Scientist: The target is the phosphoribosylformylglycinamidine synthase subunit PurS from Prochlorococcus: MDQFAVKVFVRLRPSVLDPAGEATKSASIKLGAEGIKSLRIGKMIEVKIEGDGENEVREKIDLLCDRLFANTVIEDYEYSLEKL

The starting minibinder is: GIPFDEERLLRIYSKLFREAWEEMLEAIEAGNASEEDIDEAMERLREAQEEILSEFEPETEEDEELRRRFKEAFKEQLEEARAALLVLLRLNQ

Modelled complex:
């Protein structure tokens, strides 16, 4: 079996307000970072996974993204795959 | 009830959430908010979101799954908003 490193990025959809992003923006401005027009926070999930080929790994990662890593009604996801 | 419509639910949810957020942010910045005010605002937002969600009629198993995911999303977003508003409250004190 081959080993893969997967980086999954999960972000709120653009229309969904990001409370942590808004709080971080306000704090940044108070620390002197004037000029910030927007700030949004996402998550990156690093997964090391074994599989029999890239397609099998993609199927497993798609399942995890759809069922666990993201709530797709308010979040979008994308990922990259690297054979190790 | 109203036919289940994911995009309409998301739009209504996003609007309600933004309105509650902006109201609390203004109160915090003016020095007119407390932790209790934040908790009360979050509870009112929770109740409003549940009322709106209850007006949609799921017709399929897919609709029921989407309703469940919206309920989970609402809960998570309320918890994030409360935490963020508390940070903002401390920054303005």
């Amino acid at each position: 079996m081959d080993q893969f490193a997967v980086k999954v990025f999960v972000r709120l959809r653009p229309s969904v307000l990001d409370p942590a992003g808004e709080a971080t923006k306000s704090a940044s401005i108070k620390l002197g970072a004037e000029g910030i027009k927007s700030l949004r926070i996402g998550k990156m999930i690093e997964v090391k996974i074994e599989g029999d080929g890239e397609n099998e790994v993609r199927e497993k990662i798609d399942l995890l993204c759809d069922r666990l890593f993201a709530n797709t009604v308010i979040e979008d996801y994308e990922y990259s795959l690297e054979k190790l | 009830g109203i036919p289940f419509d994911e995009e309409r639910l998301l739009r209504i949810y996003s609007k309600l959430f933004r309105e509650a957020w902006e109201e609390m942010l203004e109160a915090i910045e003016a020095g007119n908010a407390s932790e209790e005010d934040i908790d009360e605002a979050m509870e009112r937002l929770r109740e409003a979101q549940e009322e709106i969600l209850s007006e949609f009629e799921p017709e399929t198993e897919e609709d029921e799954e989407l309703r469940r995911r919206f309920k989970e999303a609402f809960k998570e977003q309320l918890e994030e908003a409360r935490a963020a508003l508390l940070v903002l409250l401390r920054l303005n004190q």

Colleague: All structures and shifts in binding here are computed, and none is confirmed by measurement.

Scientist: The first candidate is E80W, in the binder's helix 3. The glutamate grazes the target's P19 and A20.

Colleague: Computed binding goes down sharply, and the starting design remains the running best. No reliable bound arrangement emerges, so I can only infer that tryptophan is too bulky here.

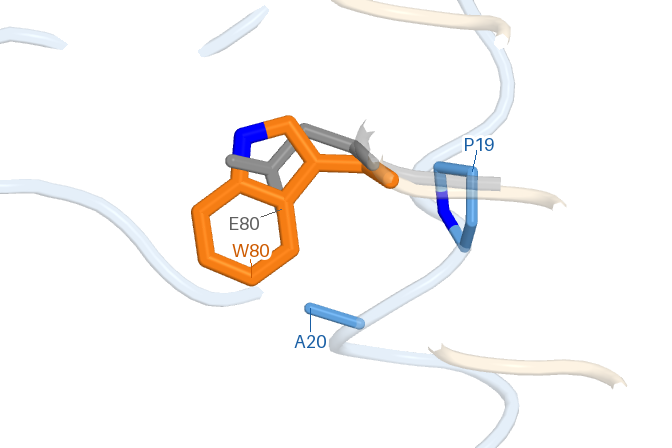
E80W beside target P19 and A20, with the old side chain gray, the new one orange and target residues blue. Only one of the repeated predictions is pictured each time, with dashes for its possible hydrogen bonds; the text counts only contacts that most of the models share.

Scientist: What about L88I, further along that helix? The leucine rests against target A23.

Colleague: Predicted affinity rises, making this the running best. Isoleucine keeps that contact, while binder V87 now reaches A23 and binder L91 reaches target S26. Branching closer to the backbone may let the two helices fit more snugly.

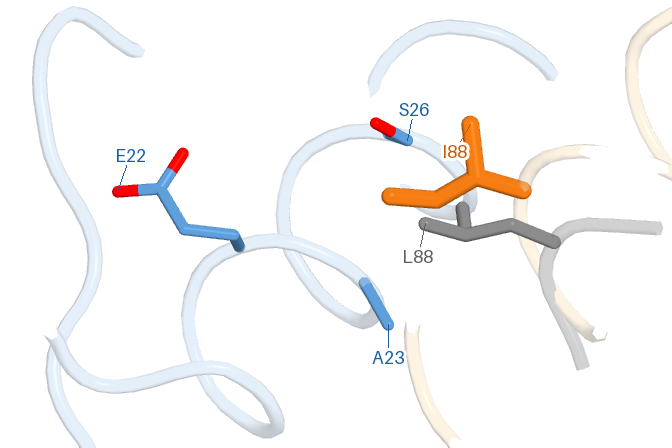
L88I with target E22, A23 and S26.

Scientist: With I88 in place, N92Y changes an asparagine that only brushes target K30.

Colleague: Computed binding holds level, so N92 stays. Tyrosine lies against K30, but covering a flexible lysine probably adds little.

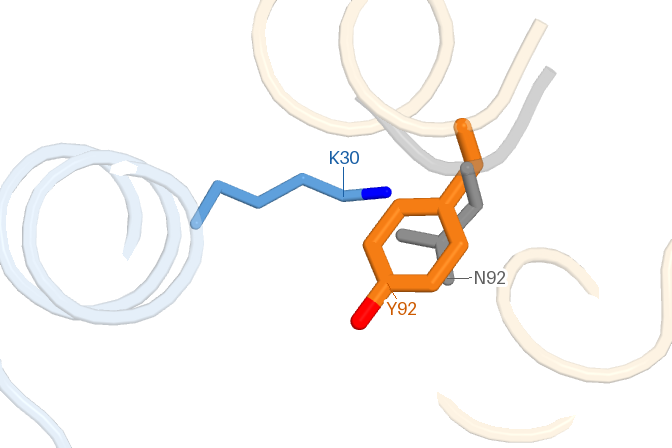
N92Y next to target K30.

Scientist: In helix 1, the binder's R18 leans on target L17. What does R18H do?

Colleague: It is expected to make little difference and isn't kept. Histidine maintains the contact and hydrogen-bonds to the backbone of target S15, perhaps just replacing a bond to water.

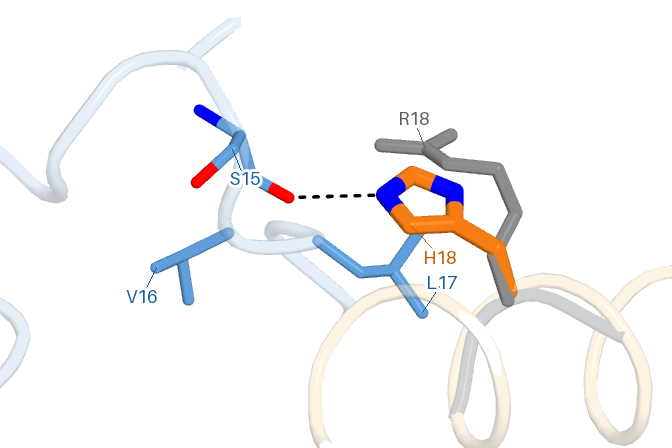
R18H with target S15, V16 and L17.

Scientist: Next is L91F. This leucine meets target S26, A27 and K30, and its backbone hydrogen-bonds to K30.

Colleague: That candidate is expected to be a weaker binder, so leucine stays. Phenylalanine still touches A27 and K30 but loses S26 and the hydrogen bond. A rigid ring seems to fit this stretch of target helix poorly.

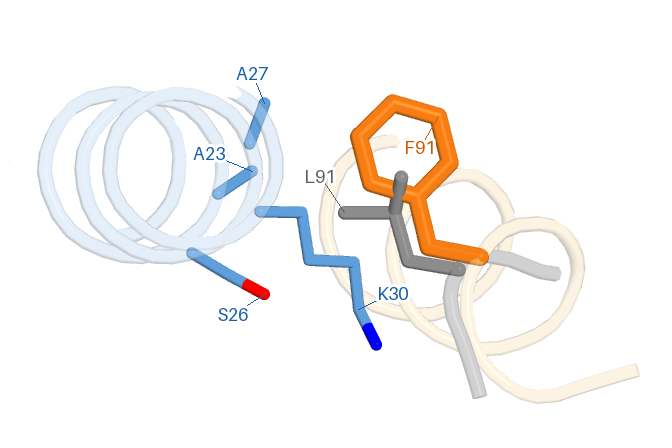
L91F with target A23, S26, A27 and K30.

Scientist: And I52L, in helix 2? The isoleucine has no lasting contact with the target.

Colleague: Computed binding goes up, and the running best now carries both L52 and I88. Leucine makes no lasting contact either, so the interface doesn't explain the gain. It favors helices more than isoleucine does and might steady the binder's fold.

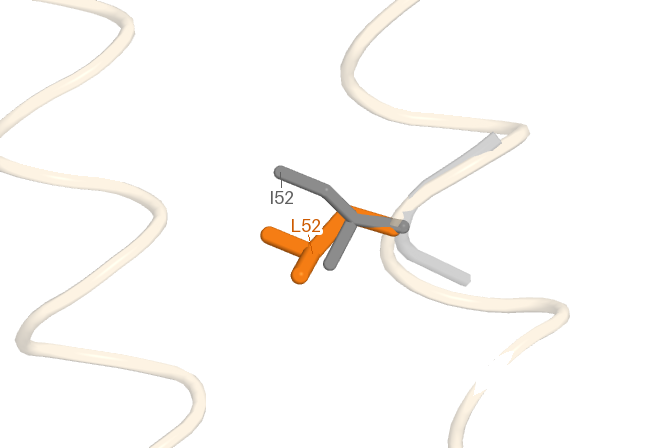
I52L, with no target residue close enough to draw.

Scientist: L10A shortens a helix 1 leucine that lightly touches target R13, S15, V16, V73 and I74.

Colleague: Predicted affinity falls, and the change is dropped. Alanine has no steady hold on any of them, and binder S14 loses its hydrogen bond to the backbone of target S15. Leucine's light contacts may together position this helix against the target's loops.

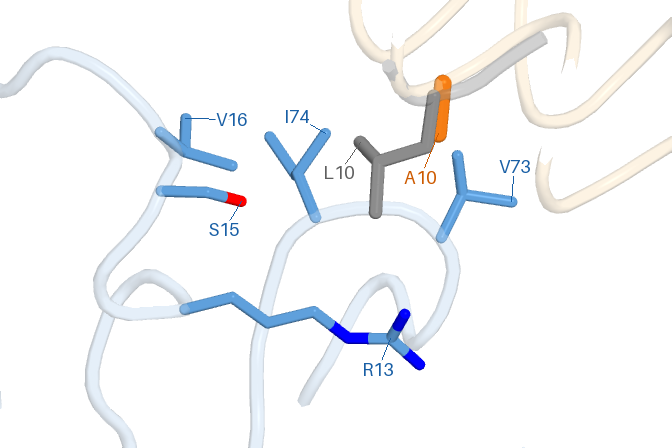
L10A with target R13, S15, V16, V73 and I74.

Scientist: R18H comes up again, now with L52 present. The arginine still sits against target L17.

Colleague: Once more the prediction hardly moves, and arginine stays. Histidine touches L17 without the S15 hydrogen bond this time, which suggests that bond is incidental.

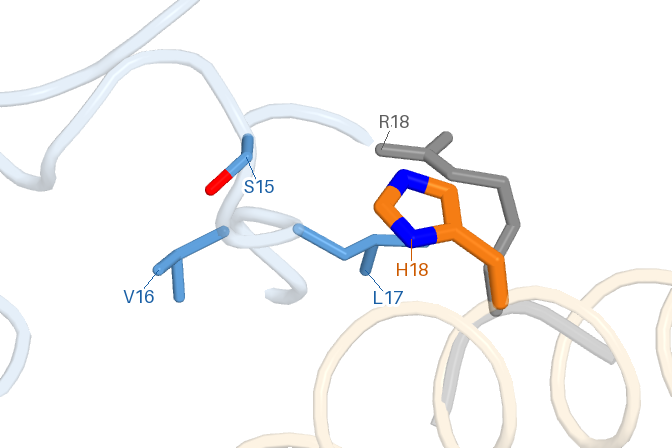
R18H in the L52 design, with target S15, V16 and L17.

Scientist: How about E6M, early in helix 1? The glutamate skims target R13 and V73.

Colleague: It is expected to hurt, so E6 remains. Methionine only grazes V73. Binder F74 gains contact with target I74, but the binder's S14 loses its bond to target S15, F17 leaves target P19, and R18 leaves target L17. Glutamate's attraction to R13 may help hold helix 1 in place.

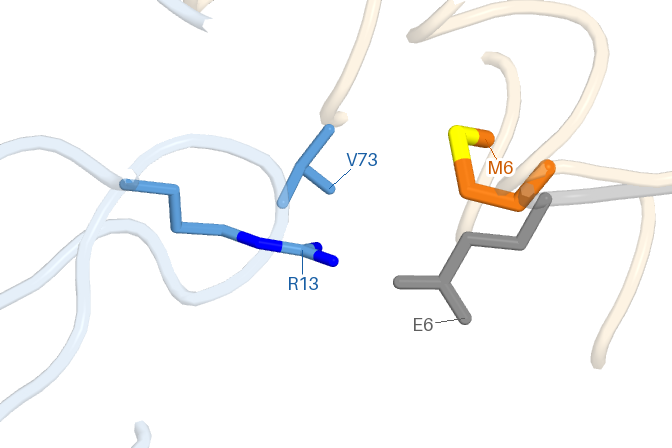
E6M near target R13 and V73.

Scientist: R18K keeps the positive charge on the side chain lying against target L17. How does that fare?

Colleague: Predicted affinity is essentially unchanged, and the change is left out. Lysine makes only faint contact with L17. With histidine also tolerated, this position seems undemanding.

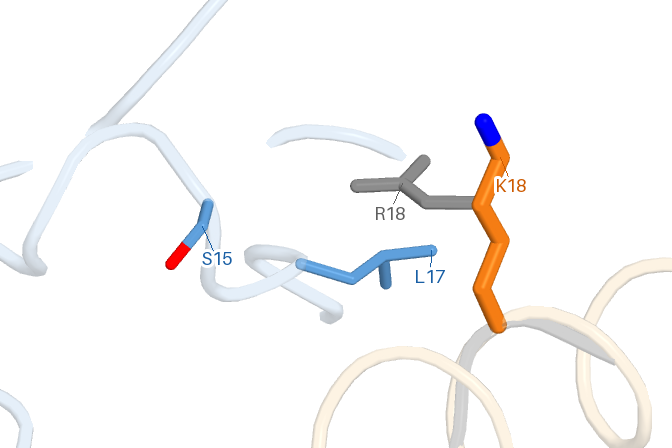
R18K with target S15 and L17.

Scientist: P3L changes a proline in the binder's opening loop, with no persistent target contact.

Colleague: No real shift is predicted, so proline stays. Leucine doesn't engage the target either, and presumably has little to contribute there.

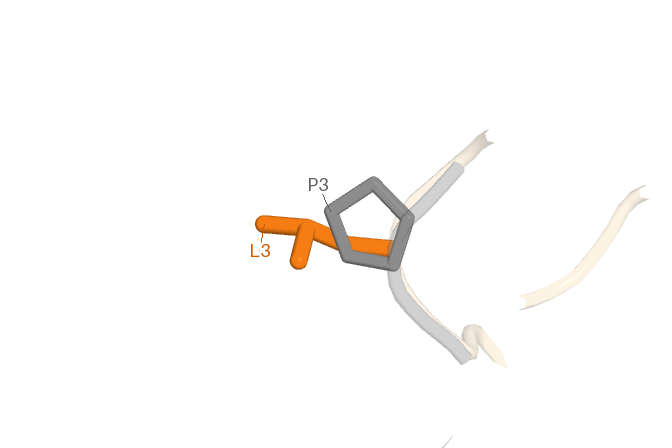
P3L, with no target residue near enough to show.

Scientist: Back in helix 3, A84 sits against target P19. What happens with A84E?

Colleague: Computed binding stays about where it is, and we keep alanine. Glutamate reaches target P19, A20 and A23, but binder V87 loses A23 and binder L91 loses its hydrogen bond to target K30. The gains and losses may cancel.

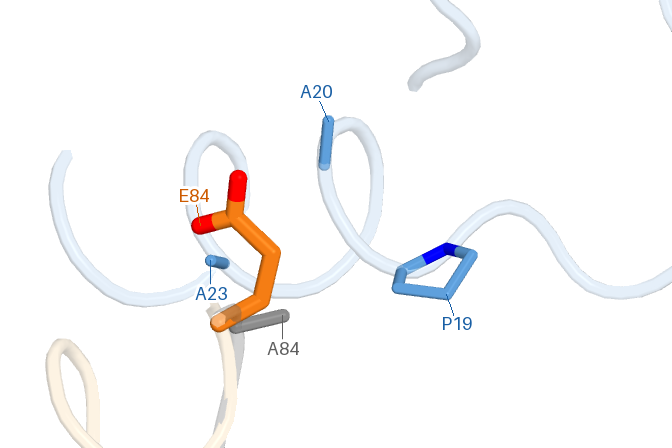
A84E with target P19, A20 and A23.

Scientist: Then there is L66M, also in helix 3, where leucine just reaches target V73.

Colleague: It is expected neither to help nor to hurt, so the running best stands. Methionine makes the same glancing contact, and either greasy side chain apparently serves.

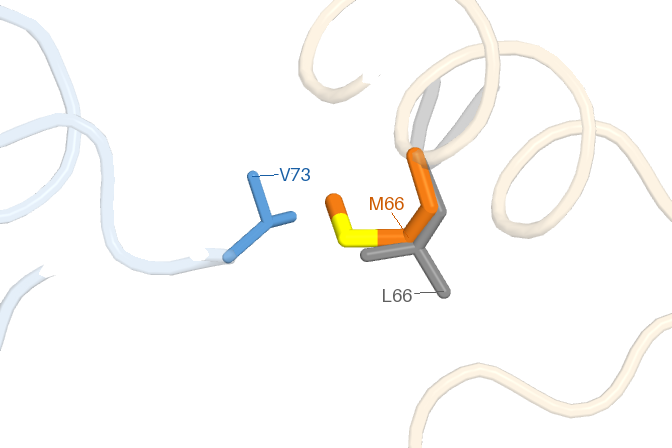
L66M beside target V73.

Scientist: L10K puts a charge in place of the leucine that brushes target R13, S15, V16, V73 and I74.

Colleague: Down goes computed binding, and leucine is retained. Lysine lies against V73 but brings its positive charge near R13. The binder also loses the S14 hydrogen bond, R18's contact with target L17 and R69's with target V73. Repulsion may contribute, but since alanine also costs that hydrogen bond, the shared problem is probably losing leucine's hydrophobic fit.

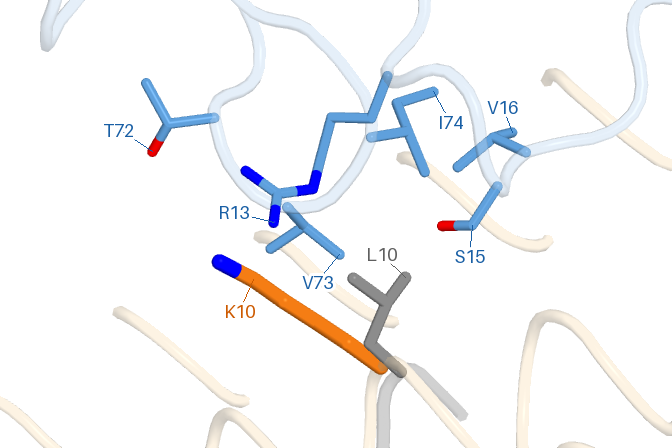
L10K with target R13, S15, V16, T72, V73 and I74.

Scientist: What if the alanine against target P19 becomes aromatic, with A84F?

Colleague: A weaker binder is expected, so A84 stays. Like glutamate, phenylalanine spans target P19, A20 and A23 and costs binder V87 its contact with A23. It also separates binder A81 from P19. A flexible side chain can probably be accommodated here, whereas a ring may wedge the helix away.

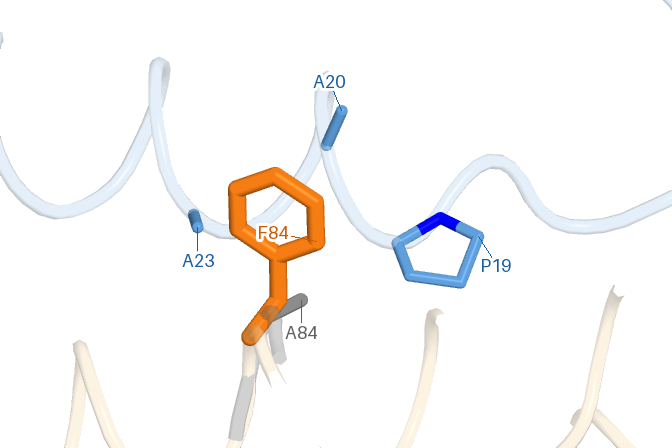
A84F with target P19, A20 and A23.

Scientist: L91M replaces the leucine that touches target S26, A27 and K30 and bonds to K30 through its backbone.

Colleague: Predicted affinity is similar, and the change isn't carried forward. Methionine preserves all of those interactions, though binder V87 slips off target A23. It seems able to mimic leucine as phenylalanine cannot.

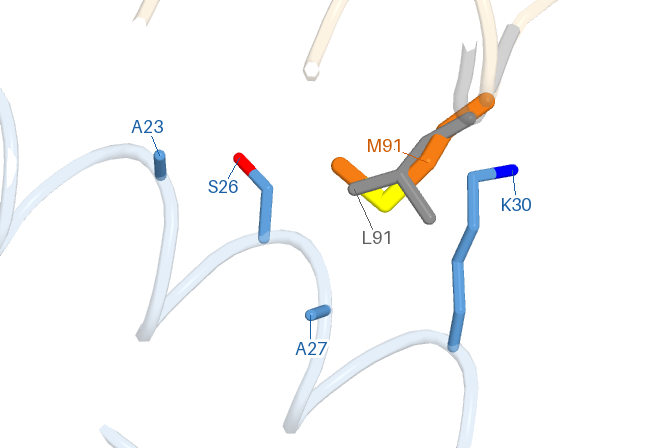
L91M with target A23, S26, A27 and K30.

Scientist: F70W enlarges a helix 3 ring that rests on target V73.

Colleague: Computed binding is much the same, so F70 remains. Tryptophan covers both V73 and target I74, and binder S14 gains a hydrogen bond to target S15. There is apparently room for it, but the added contacts bring no predicted benefit.

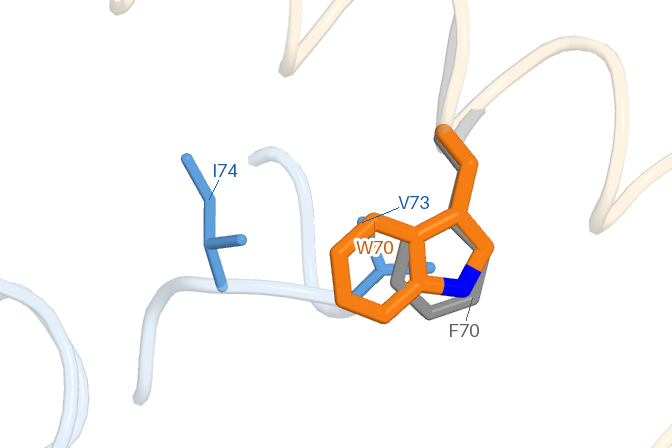
F70W with target V73 and I74.

Scientist: And A73M? The binder's alanine, in helix 3, nestles against target I74.

Colleague: Predicted affinity falls steeply, and the change is rejected. Methionine touches target N71 as well as I74, but two hydrogen bonds disappear: binder S14 to target S15, and binder R69's backbone to target N71. Even the distant binder L91 stops resting against target K30. The longer side chain probably pries the surfaces apart.

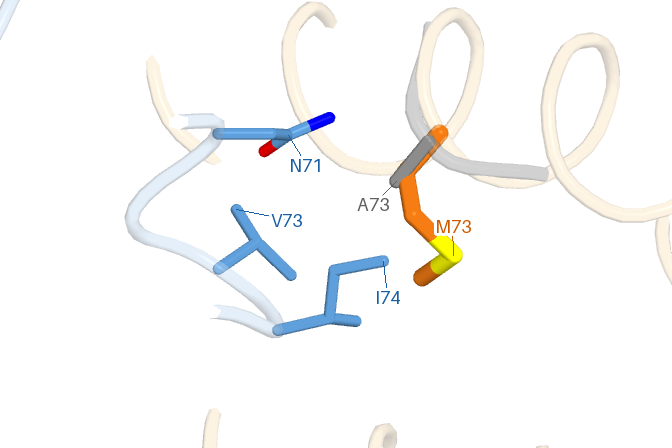
A73M with target N71, V73 and I74.

Scientist: Which design is best overall?

Colleague: The one with I52L and L88I. It has a confidently modelled interface and is expected to be a much stronger binder than the starting design: GIPFDEERLLRIYSKLFREAWEEMLEAIEAGNASEEDIDEAMERLREAQEELLSEFEPETEEDEELRRRFKEAFKEQLEEARAALLVILRLNQ

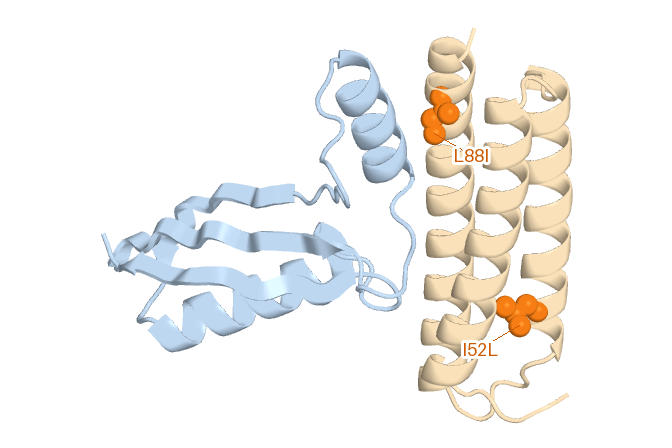
The final complex, with the target pale blue, the binder pale orange and side chains that differ from the start as orange spheres.

Scientist: So what does this target want from a binder?

Colleague: The predictions favor two helices laid closely over a largely hydrophobic surface. From helix 1, aromatic F17 and W21 cover target L17 and P19. From helix 3, F70 and A73 meet target V73 and I74, A81 and A84 meet P19, V87 and I88 meet A23, and L91 meets S26, A27 and K30. Binder S14, R69 and Q77 add hydrogen bonds, to the target backbone at S15, D66 and L17 respectively, though those three positions are never varied here.

On the binder, the predictions favor a small residue at 73, isoleucine at 88, leucine or methionine at 91, leucine at 10 and 52, and glutamate at 6. Positions 3, 18, 66, 70 and 92 tolerate the replacements tried. They argue against large rings at 80, 84 and 91, a long side chain at 73, and alanine or lysine at 10. Extra contacts from one side chain seem worth little when they cost its neighbors their fit.